User: The target is an Asp23/Gls24 family envelope stress response protein from Nocardioides.

Target sequence: MSSPPSSPTTPADAAGSEPADRVAAAVLAVAGVDGLHGGAHGEVATYLPGRRVVGVRLRDPGCAVHVVLAWGVPIAGTAELVRRAVNGLVAGPVDVTIEDVSPPTVPAGPAS

Starting antibody Fv, numbered sequentially along each chain: VH: QITLKESGPTLVKPTQTLTLTCTVSGFSKGSYKVHWIRQPPGKALEWLGVIRRNGNTQYNAAFMSRLTITKDNSKNQVVLTMNNMDPVDTATYYCARHLYGSTALGYWGQGTLVTVSS VL: DIQMTQSPSSLSASVGDRVTITCKASQDISNYLAWYQQKPGKAPKLLIYDASSRATGVPDRFSGSGYGTDFTFTISSLQPEDIATYFCQQNALYPPTFGQGTKLEIK

A model of the two together, with the target as the first chain:
Amino acid sequence: MSSPPSSPTTPADAAGSEPADRVAAAVLAVAGVDGLHGGAHGEVATYLPGRRVVGVRLRDPGCAVHVVLAWGVPIAGTAELVRRAVNGLVAGPVDVTIEDVSPPTVPAGPAS
Amino acid sequence: QITLKESGPTLVKPTQTLTLTCTVSGFSKGSYKVHWIRQPPGKALEWLGVIRRNGNTQYNAAFMSRLTITKDNSKNQVVLTMNNMDPVDTATYYCARHLYGSTALGYWGQGTLVTVSS
Amino acid sequence: DIQMTQSPSSLSASVGDRVTITCKASQDISNYLAWYQQKPGKAPKLLIYDASSRATGVPDRFSGSGYGTDFTFTISSLQPEDIATYFCQQNALYPPTFGQGTKLEIK
């Protein structure tokens, strides 16, 4: 359960795509986010013709997004940035779930 | 200590492909997230992209059509490839990474100047 | 993209002076704002992150403040070794963007 979509890009030109694609792009634009996550069983997604947008569930109203954060980033602050970024794209509440944190990028060393 | 060092050619001709390598020291194999940034002479820094620990990338839209970032975890190396170089791409290229507890870029390589000219 | 506008573009001051540089973001970036020092031929050095937190080893004379769109960087008592260009950078959203820099000179 590790793979995001095979071509994750977040260009501004994701505009004009499906609403779930725009939400995914906004989530991935948050600097502390390392990916979208489909939940323990892949159950969190928006299904589209011939594909799915992992980690985004659109609701009426609102949406839920499930994310992987980078190790060592501020968890609450990063989740709030995600909520703000998505809230500009959907009407209603935005639920952010942190499913995982990427493994540490700083090796264990002396405590200094 | 955490260190990053850029290596690669310093002179590239227009239309050629630039390949730069960032070697990361002081980390466990594969446990790093690396940004690429450049600075044209006398101008502001421009972020190019990032490769995350899991290999996922994100690119600045201004460059994404010709930019690829990859990594070789066995060598602790991150590779920047930029196609179709133009004289306006002359810049010092840096690799960098964030601090613990912040997304601010606390660790930078020394940079390498790449000149694009005939 | 979030535009970062920095002022002044250059500044001349005497040793011991209080120096202030400002940075304005084109949209609300909360406190996700960093300040860097860059000397000629060197990579940027992070001084301040999260608008007001000093990076390890950075002297107390360097400080930052602000929230939202308006941010201030201060050197409380300018030292000769502080000759450099200073940049702000937002690190809330990709692409992270940088101010154009303030070149600081000593009279």
């Amino acid at each position: 359960m590790s793979s995001p979509p095979s071509s994750p890009t977040t260009p501004a030109d994701a505009a004009g795509s499906e609403p779930a694609d725009r939400v995914a792009a906004a989530v991935l634009a948050v600097a502390g986010v390392d990916g979208l996550h489909g939940g323990a069983h892949g159950e969190v997604a928006t299904y589209l013709p011939g594909r799915r947008v992992v980690g985004v569930r659109l609701r009426d109203p609102g949406c839920a997004v499930h994310v992987v954060l980078a190790w060592g980033v501020p968890i609450a602050g990063t989740a709030e940035l995600v909520r703000r970024a998505v809230n500009g794209l959907v009407a209603g509440p935005v639920d952010v779930t942190i499913e995982d944190v990427s493994p540490p990028t700083v090796p264990a060393g002396p405590a200094s | 200590q955490i260190t990053l060092k850029e290596s690669g050619p310093t002179l590239v001709k227009p239309t050629q492909t630039l390949t730069l390598t960032c070697t990361v020291s002081g980390f466990s194999k594969g446990s790093y997230k690396v940004h690429w940034i450049r600075q044209p002479p006398g101008k502001a820094l421009e972020w190019l992209g990032v490769i995350r620990r899991n290999g996922n990338t994100q690119y600045n839209a201004a460059f994404m059509s010709r930019l690829t970032i990859t990594k070789d975890n066995s060598k602790n190396q991150v590779v920047l490839t930029m196609n179709n170089m133009d004289p306006v791409d002359t810049a010092t290229y840096y690799c960098a990474r964030h601090l613990y507890g912040s997304t601010a870029l606390g660790y930078w390589g020394q940079g390498t100047l790449v000149t694009v000219s005939s | 993209d979030i535009q970062m506008t920095q002022s002044p573009s250059s500044l001349s001051a005497s040793v011991g002076d209080r120096v202030t540089i400002t940075c304005k973001a084109s949209q609300d970036i909360s406190n996700y704002l960093a300040w860097y020092q860059q000397k000629p031929g060197k990579a940027p050095k992070l001084l301040i992150y999260d608008a007001s937190s000093r990076a390890t080893g950075v002297p107390d004379r360097f400080s930052g403040s602000g929230y939202g769109t308006d941010f201030t960087f201060t050197i409380s008592s300018l030292q000769p070794e502080d000759i450099a260009t200073y940049f702000c950078q937002q690190n809330a959203l990709y692409p992270p963007t940088f101010g154009q820099g303030t070149k600081l000179e000593i009279k």

Expert: Every structure and outcome here comes from prediction, and none has been measured.

User: What happens with VL A92→G/L93→T?

Expert: The pair scores far below the starting design, which remains the reference. In CDR-L3, VL A92 makes a backbone hydrogen bond with target A31, and VL L93 rests against target V30. The variant cannot be placed reliably on the target. Glycine may loosen the loop while threonine offers less hydrophobic surface, but their effects are not separated.

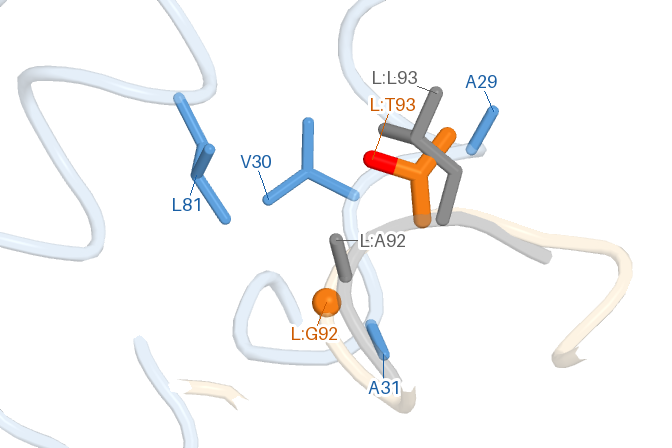
VL A92→G/L93→T near target A29, V30, A31 and L81, with old side chains gray, new ones orange and target residues blue. Dashes in these pictures mark polar contacts in a single prediction; the description keeps to bonds found in a majority of the models.

User: And the next position, VL Y94→W?

Expert: It is strongly disfavored by the calculation. The tyrosine lies against target A29 and A31, with a backbone hydrogen bond to A29. With tryptophan, no dependable binding arrangement emerges, perhaps because the larger ring fits poorly so close to the target's main chain.

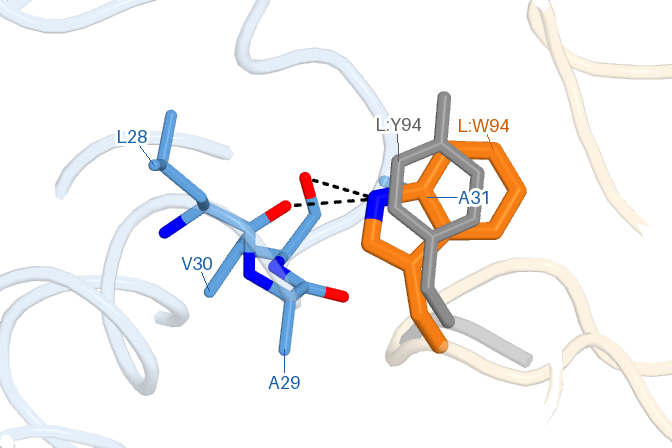
VL Y94→W beside target L28, A29, V30 and A31.

User: How does VL P96→F fare?

Expert: It outperforms the reference by a wide margin in silico and replaces it. Proline has no consistent contact with the target, whereas phenylalanine reaches target A31, and the Fv repositions. The ring plausibly fills space that the small alanine leaves open.

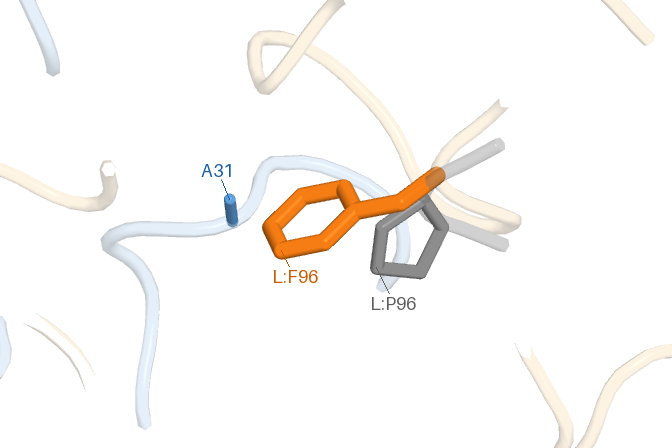
VL P96→F with target A31.

User: What about VH G30→T, in CDR-H1?

Expert: It scores about level, so the reference stands. Glycine makes no lasting contact, and threonine only grazes target T105. As the Fv moves, VH Y100 gains a hydrogen bond to target W71 and VH F27 leaves target T105, changes that may cancel.

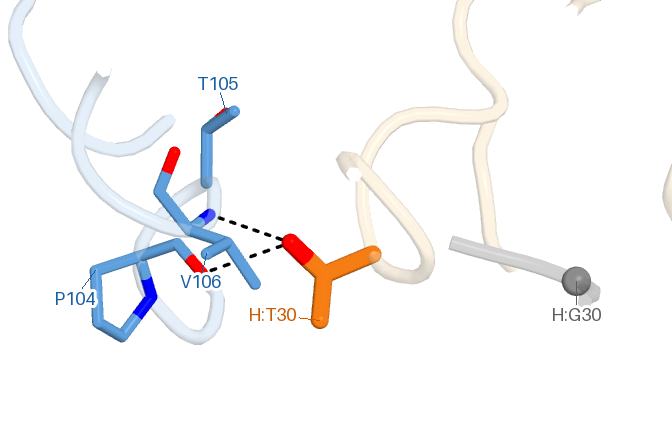
VH G30→T near target P104, T105 and V106, with the old binder overlaid on the new pose.

User: And its neighbor, VH S31→D?

Expert: The calculation has no real preference, and serine stays. Although the docking changes, both side chains merely brush target T105, so the added charge seems to find no partner.

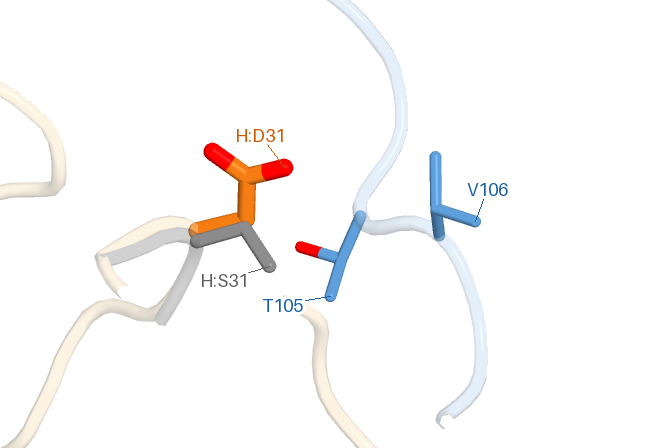
VH S31→D beside target T105 and V106.

User: What does the charge reversal VH K33→E do?

Expert: It scores above the reference and is carried forward. The local contacts do not explain this: lysine forms a salt bridge with target D34 and a hydrogen bond to the target A31 backbone, while glutamate puts a negative charge near the negative D34.

Gains elsewhere may compensate. VH N54 hydrogen-bonds to the backbone of target D34, and target G72 acquires both contact with VH Y100 and a backbone hydrogen bond with VH S102, though VH F27 loses target T105.

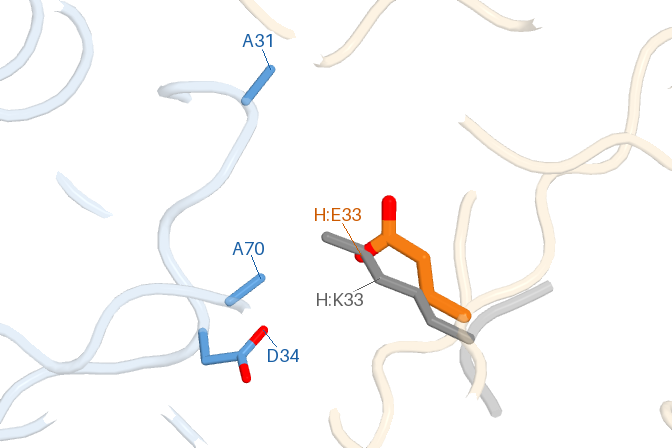
VH K33→E among target A31, D34 and A70.

User: What comes of VH S102→E, in CDR-H3?

Expert: It underperforms badly in silico and is dropped. The backbone hydrogen bond to target G72 survives, and VL D28 even gains one to target R84, so the contacts give no clear cause. A longer, charged side chain may be costly to accommodate beside this largely nonpolar target loop.

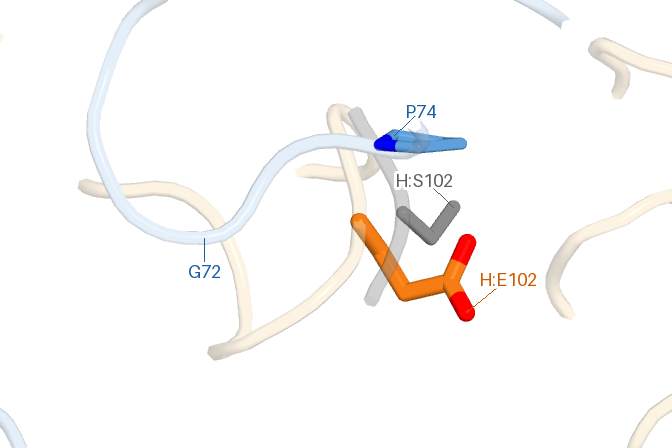
VH S102→E beside target G72 and P74.

User: How does VL Y94→W do on the current reference?

Expert: Again it scores far below, and tyrosine stays. This time tryptophan keeps the contacts with target A29 and A31, but the Fv sits differently. VH R52 trades its hydrogen bond to target L28 for one to A31 and a salt bridge with D34. VH N54 loses its bond to target D34, VH E33 no longer crowds that residue, and VL Y67 bonds to target R84. Several of these changes look helpful, so poor accommodation of the larger ring is only a tentative explanation.

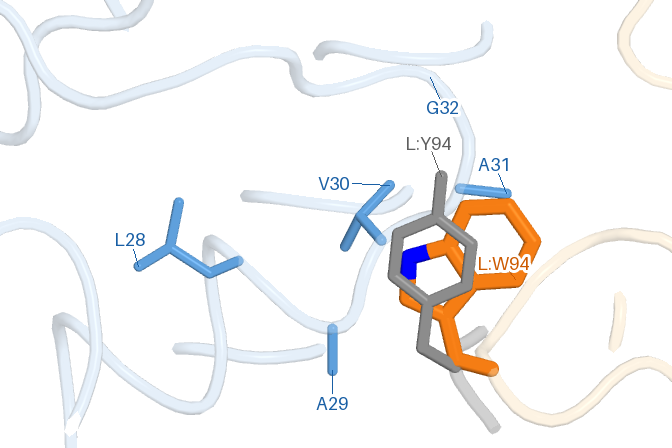
VL Y94→W along target L28 through G32.

User: And VH Y100→S/VL Y94→F?

Expert: This step is disfavored by the calculation and is not kept. Serine gives up the contacts that VH Y100 makes with target W71 and G72, while VL F94 preserves those with target A29 and A31. The Fv also moves, and VL Y32 loses a hydrogen bond to target G77. The missing VH ring is the likelier cause, but neither mutation is tested alone.

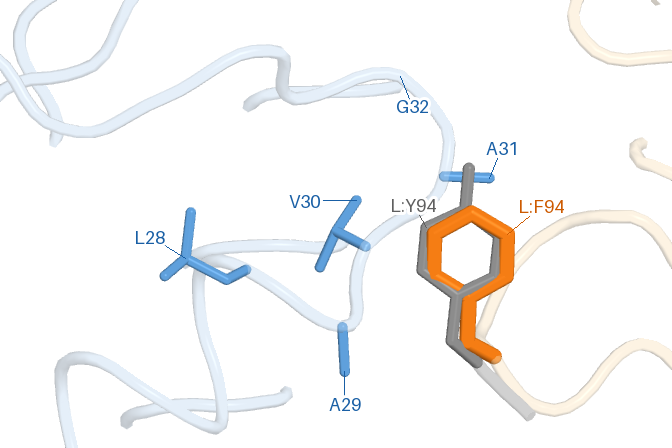
VL Y94→F along target L28 through G32.

User: What is the effect of VH T103→I?

Expert: Isoleucine scores below threonine, which stays. Both nestle against target A31 and V73, but VH Y100 now loses touch with target G72, while VL Y32 picks up target G77. The extra bulk may nudge CDR-H3 out of its fit.

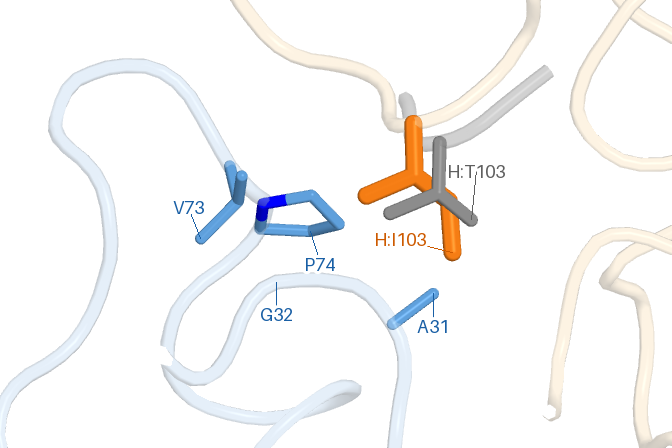
VH T103→I among target A31, G32, V73 and P74.

User: How about VH N56→W/Q58→L, in CDR-H2?

Expert: The calculation heavily disfavors the pair, leaving the reference unchanged. VH N56 and Q58 only skim the target, at D34 and at L28 and A29 respectively. Tryptophan instead meets target P4 and S7, and leucine adds a faint contact with target T9. The Fv shifts, breaking the VH N54 bond to target D34 and the VH Y100 contact with target G72. The target's probably flexible N-terminal tail may be a poor substitute.

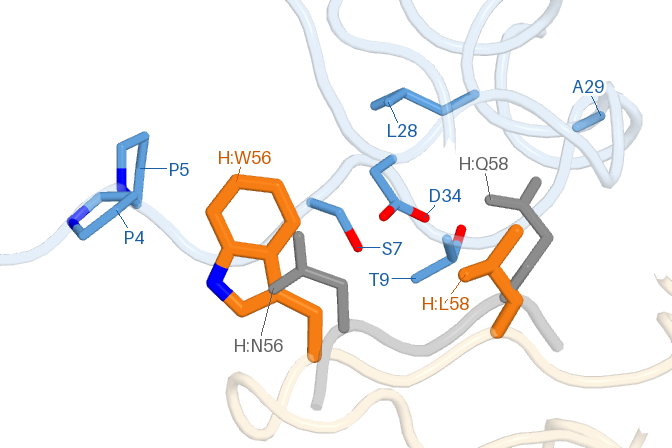
VH N56→W/Q58→L with target P4, S7, T9, L28, A29 and D34.

User: What does VH G30→V give?

Expert: It roughly ties with the reference and is not adopted. Valine reaches target W71 where glycine has no stable partner, yet that added contact brings no computed advantage.

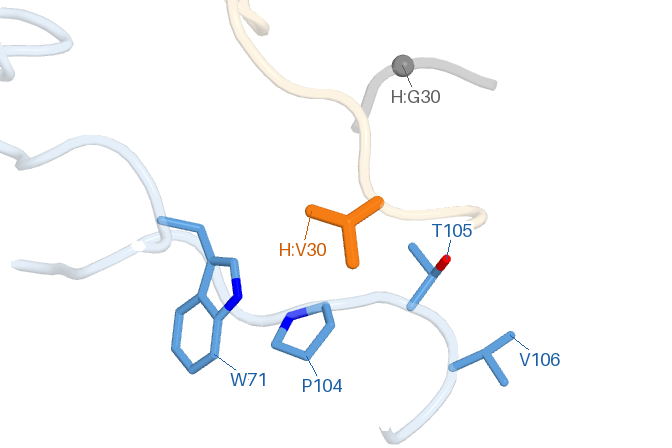
VH G30→V near target W71, P104, T105 and V106, with the old binder overlaid on the new pose.

User: And VH G30→T/VL A92→M?

Expert: Together they outperform the reference in silico, and both are carried forward. VL M92 retains alanine's backbone hydrogen bond with target A31 and its contact with L81, and extends to R84. A flexible, nonpolar side chain suits the leucine and the arginine's aliphatic stem on this target helix.

Elsewhere, VH Y32 meets target W71, and VL D28 gains a backbone hydrogen bond to target R84. VH T30 has no persistent contact, which points toward methionine without isolating it.

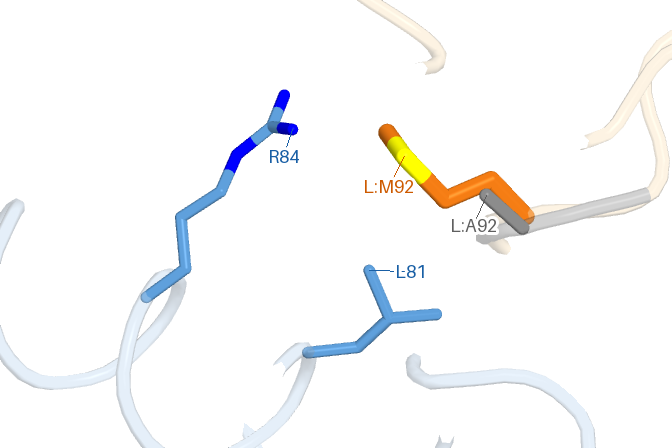
VL A92→M beside target L81 and R84.

User: What follows from VH S31→I/VL M92→A?

Expert: The variant scores below the new reference and is set aside. Isoleucine loses the serine's contact with target P104. Alanine keeps the backbone bond to target A31 but lacks methionine's contacts with L81 and R84. This fits a useful role for methionine, though either loss could matter.

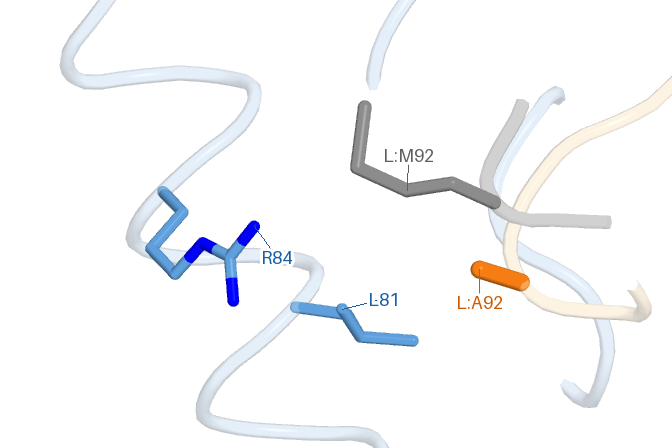
VL M92→A beside target L81 and R84.

User: How does VL D28→A/Y94→R compare?

Expert: It underperforms in silico, so neither mutation is kept. Target R84 loses its interactions with VL D28 and VL M92. VL R94 holds the backbone bond to target A29 and adds a hydrogen bond to target V33, but lacks the ring's snug fit over A29 and A31. VH Q58 also replaces VH R52 in bonding to target L28. Lost packing at either site could account for the drop.

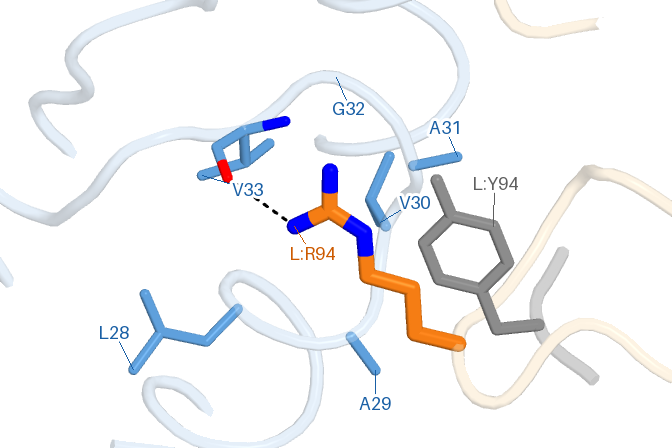
VL Y94→R along target L28 through V33.

User: What about VH Y100→F?

Expert: The two score about the same, and tyrosine is retained. Phenylalanine covers target W71 and G72 just as tyrosine does, suggesting that the hydroxyl contributes little here.

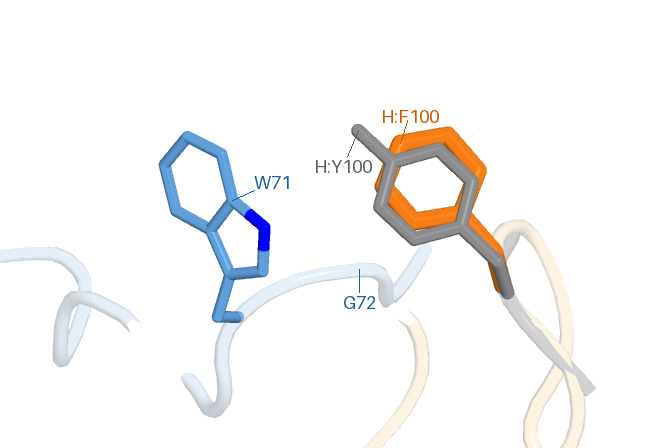
VH Y100→F with target W71 and G72.

User: And VH N56→Y/Y100→V?

Expert: This combination is disfavored by the calculation, and the reference holds. With the Fv displaced, valine loses target W71 and scarcely reaches G72. VH Y56 keeps a glancing contact with target D34 and adds another with S6. The result agrees with a preference for a ring at VH 100, although the second mutation may contribute.

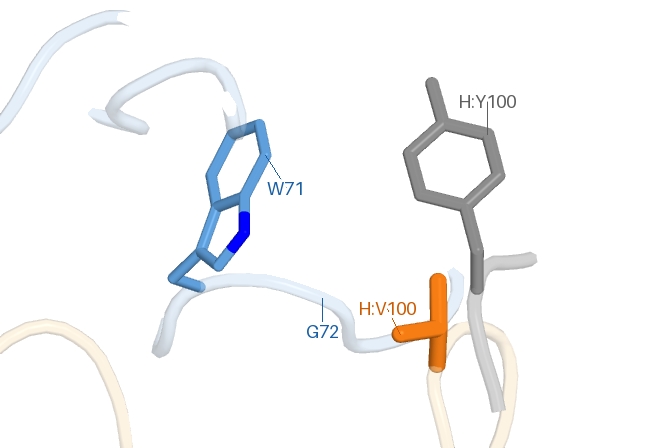
VH Y100→V with target W71 and G72.

User: What happens with VH R52→E?

Expert: It scores far below the reference and is discarded. Arginine hydrogen-bonds to the backbone of target L28 and V33 and lies against D34. With glutamate, the prediction yields no trustworthy complex. A carboxylate cannot donate those bonds, and it would probably be repelled by target D34 and VH E33.

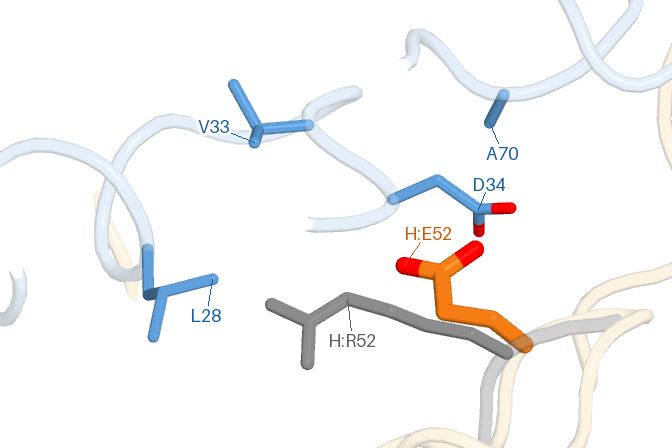
VH R52→E near target L28, V33, D34 and A70, with the variant overlaid on the earlier design's pose.

User: Which design comes out best overall?

Expert: The one carrying VH G30→T/K33→E and VL A92→M/P96→F. It scores far above the start, and its interface is predicted with confidence.

Its sequence: VH: QITLKESGPTLVKPTQTLTLTCTVSGFSKTSYEVHWIRQPPGKALEWLGVIRRNGNTQYNAAFMSRLTITKDNSKNQVVLTMNNMDPVDTATYYCARHLYGSTALGYWGQGTLVTVSS VL: DIQMTQSPSSLSASVGDRVTITCKASQDISNYLAWYQQKPGKAPKLLIYDASSRATGVPDRFSGSGYGTDFTFTISSLQPEDIATYFCQQNMLYPFTFGQGTKLEIK

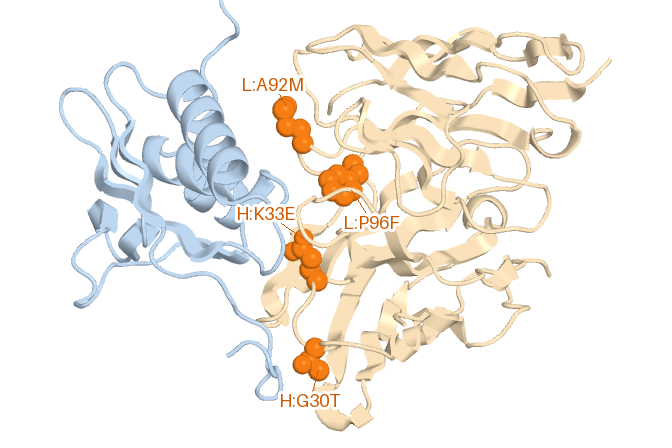
The whole final complex, with the target pale blue, the binder pale orange and side chains that differ from the start as orange spheres.

User: What does this target want from a binder?

Expert: The predictions favor a close, largely hydrophobic fit of CDR-L3 around target A29 to A31. VL 92 and 94 supply backbone hydrogen bonds, while VL L93, Y94 and F96 cover the small side chains, with F96 giving the clearest single gain. A long nonpolar residue at VL 92 appears to suit target L81 and R84, supported by VL D28, though that evidence comes from paired mutations.

On VH, they favor arginine at 52 to bond with the backbone of target L28 and V33, and probably an aromatic ring at 100 against target W71 and G72. Small polar residues suit VH 102 and 103. Glutamate is preferred to lysine at VH 33 despite the nearby target D34, while the single mutations at VH 30 and 31 make little difference.

The predictions argue against tryptophan at VL 94, glutamate at VH 52 or 102, and isoleucine at VH 103. They also disfavor trimming VL 92 and 93 together, and the hydrophobic pair at VH 56 and 58 that reaches toward the target's N-terminal tail.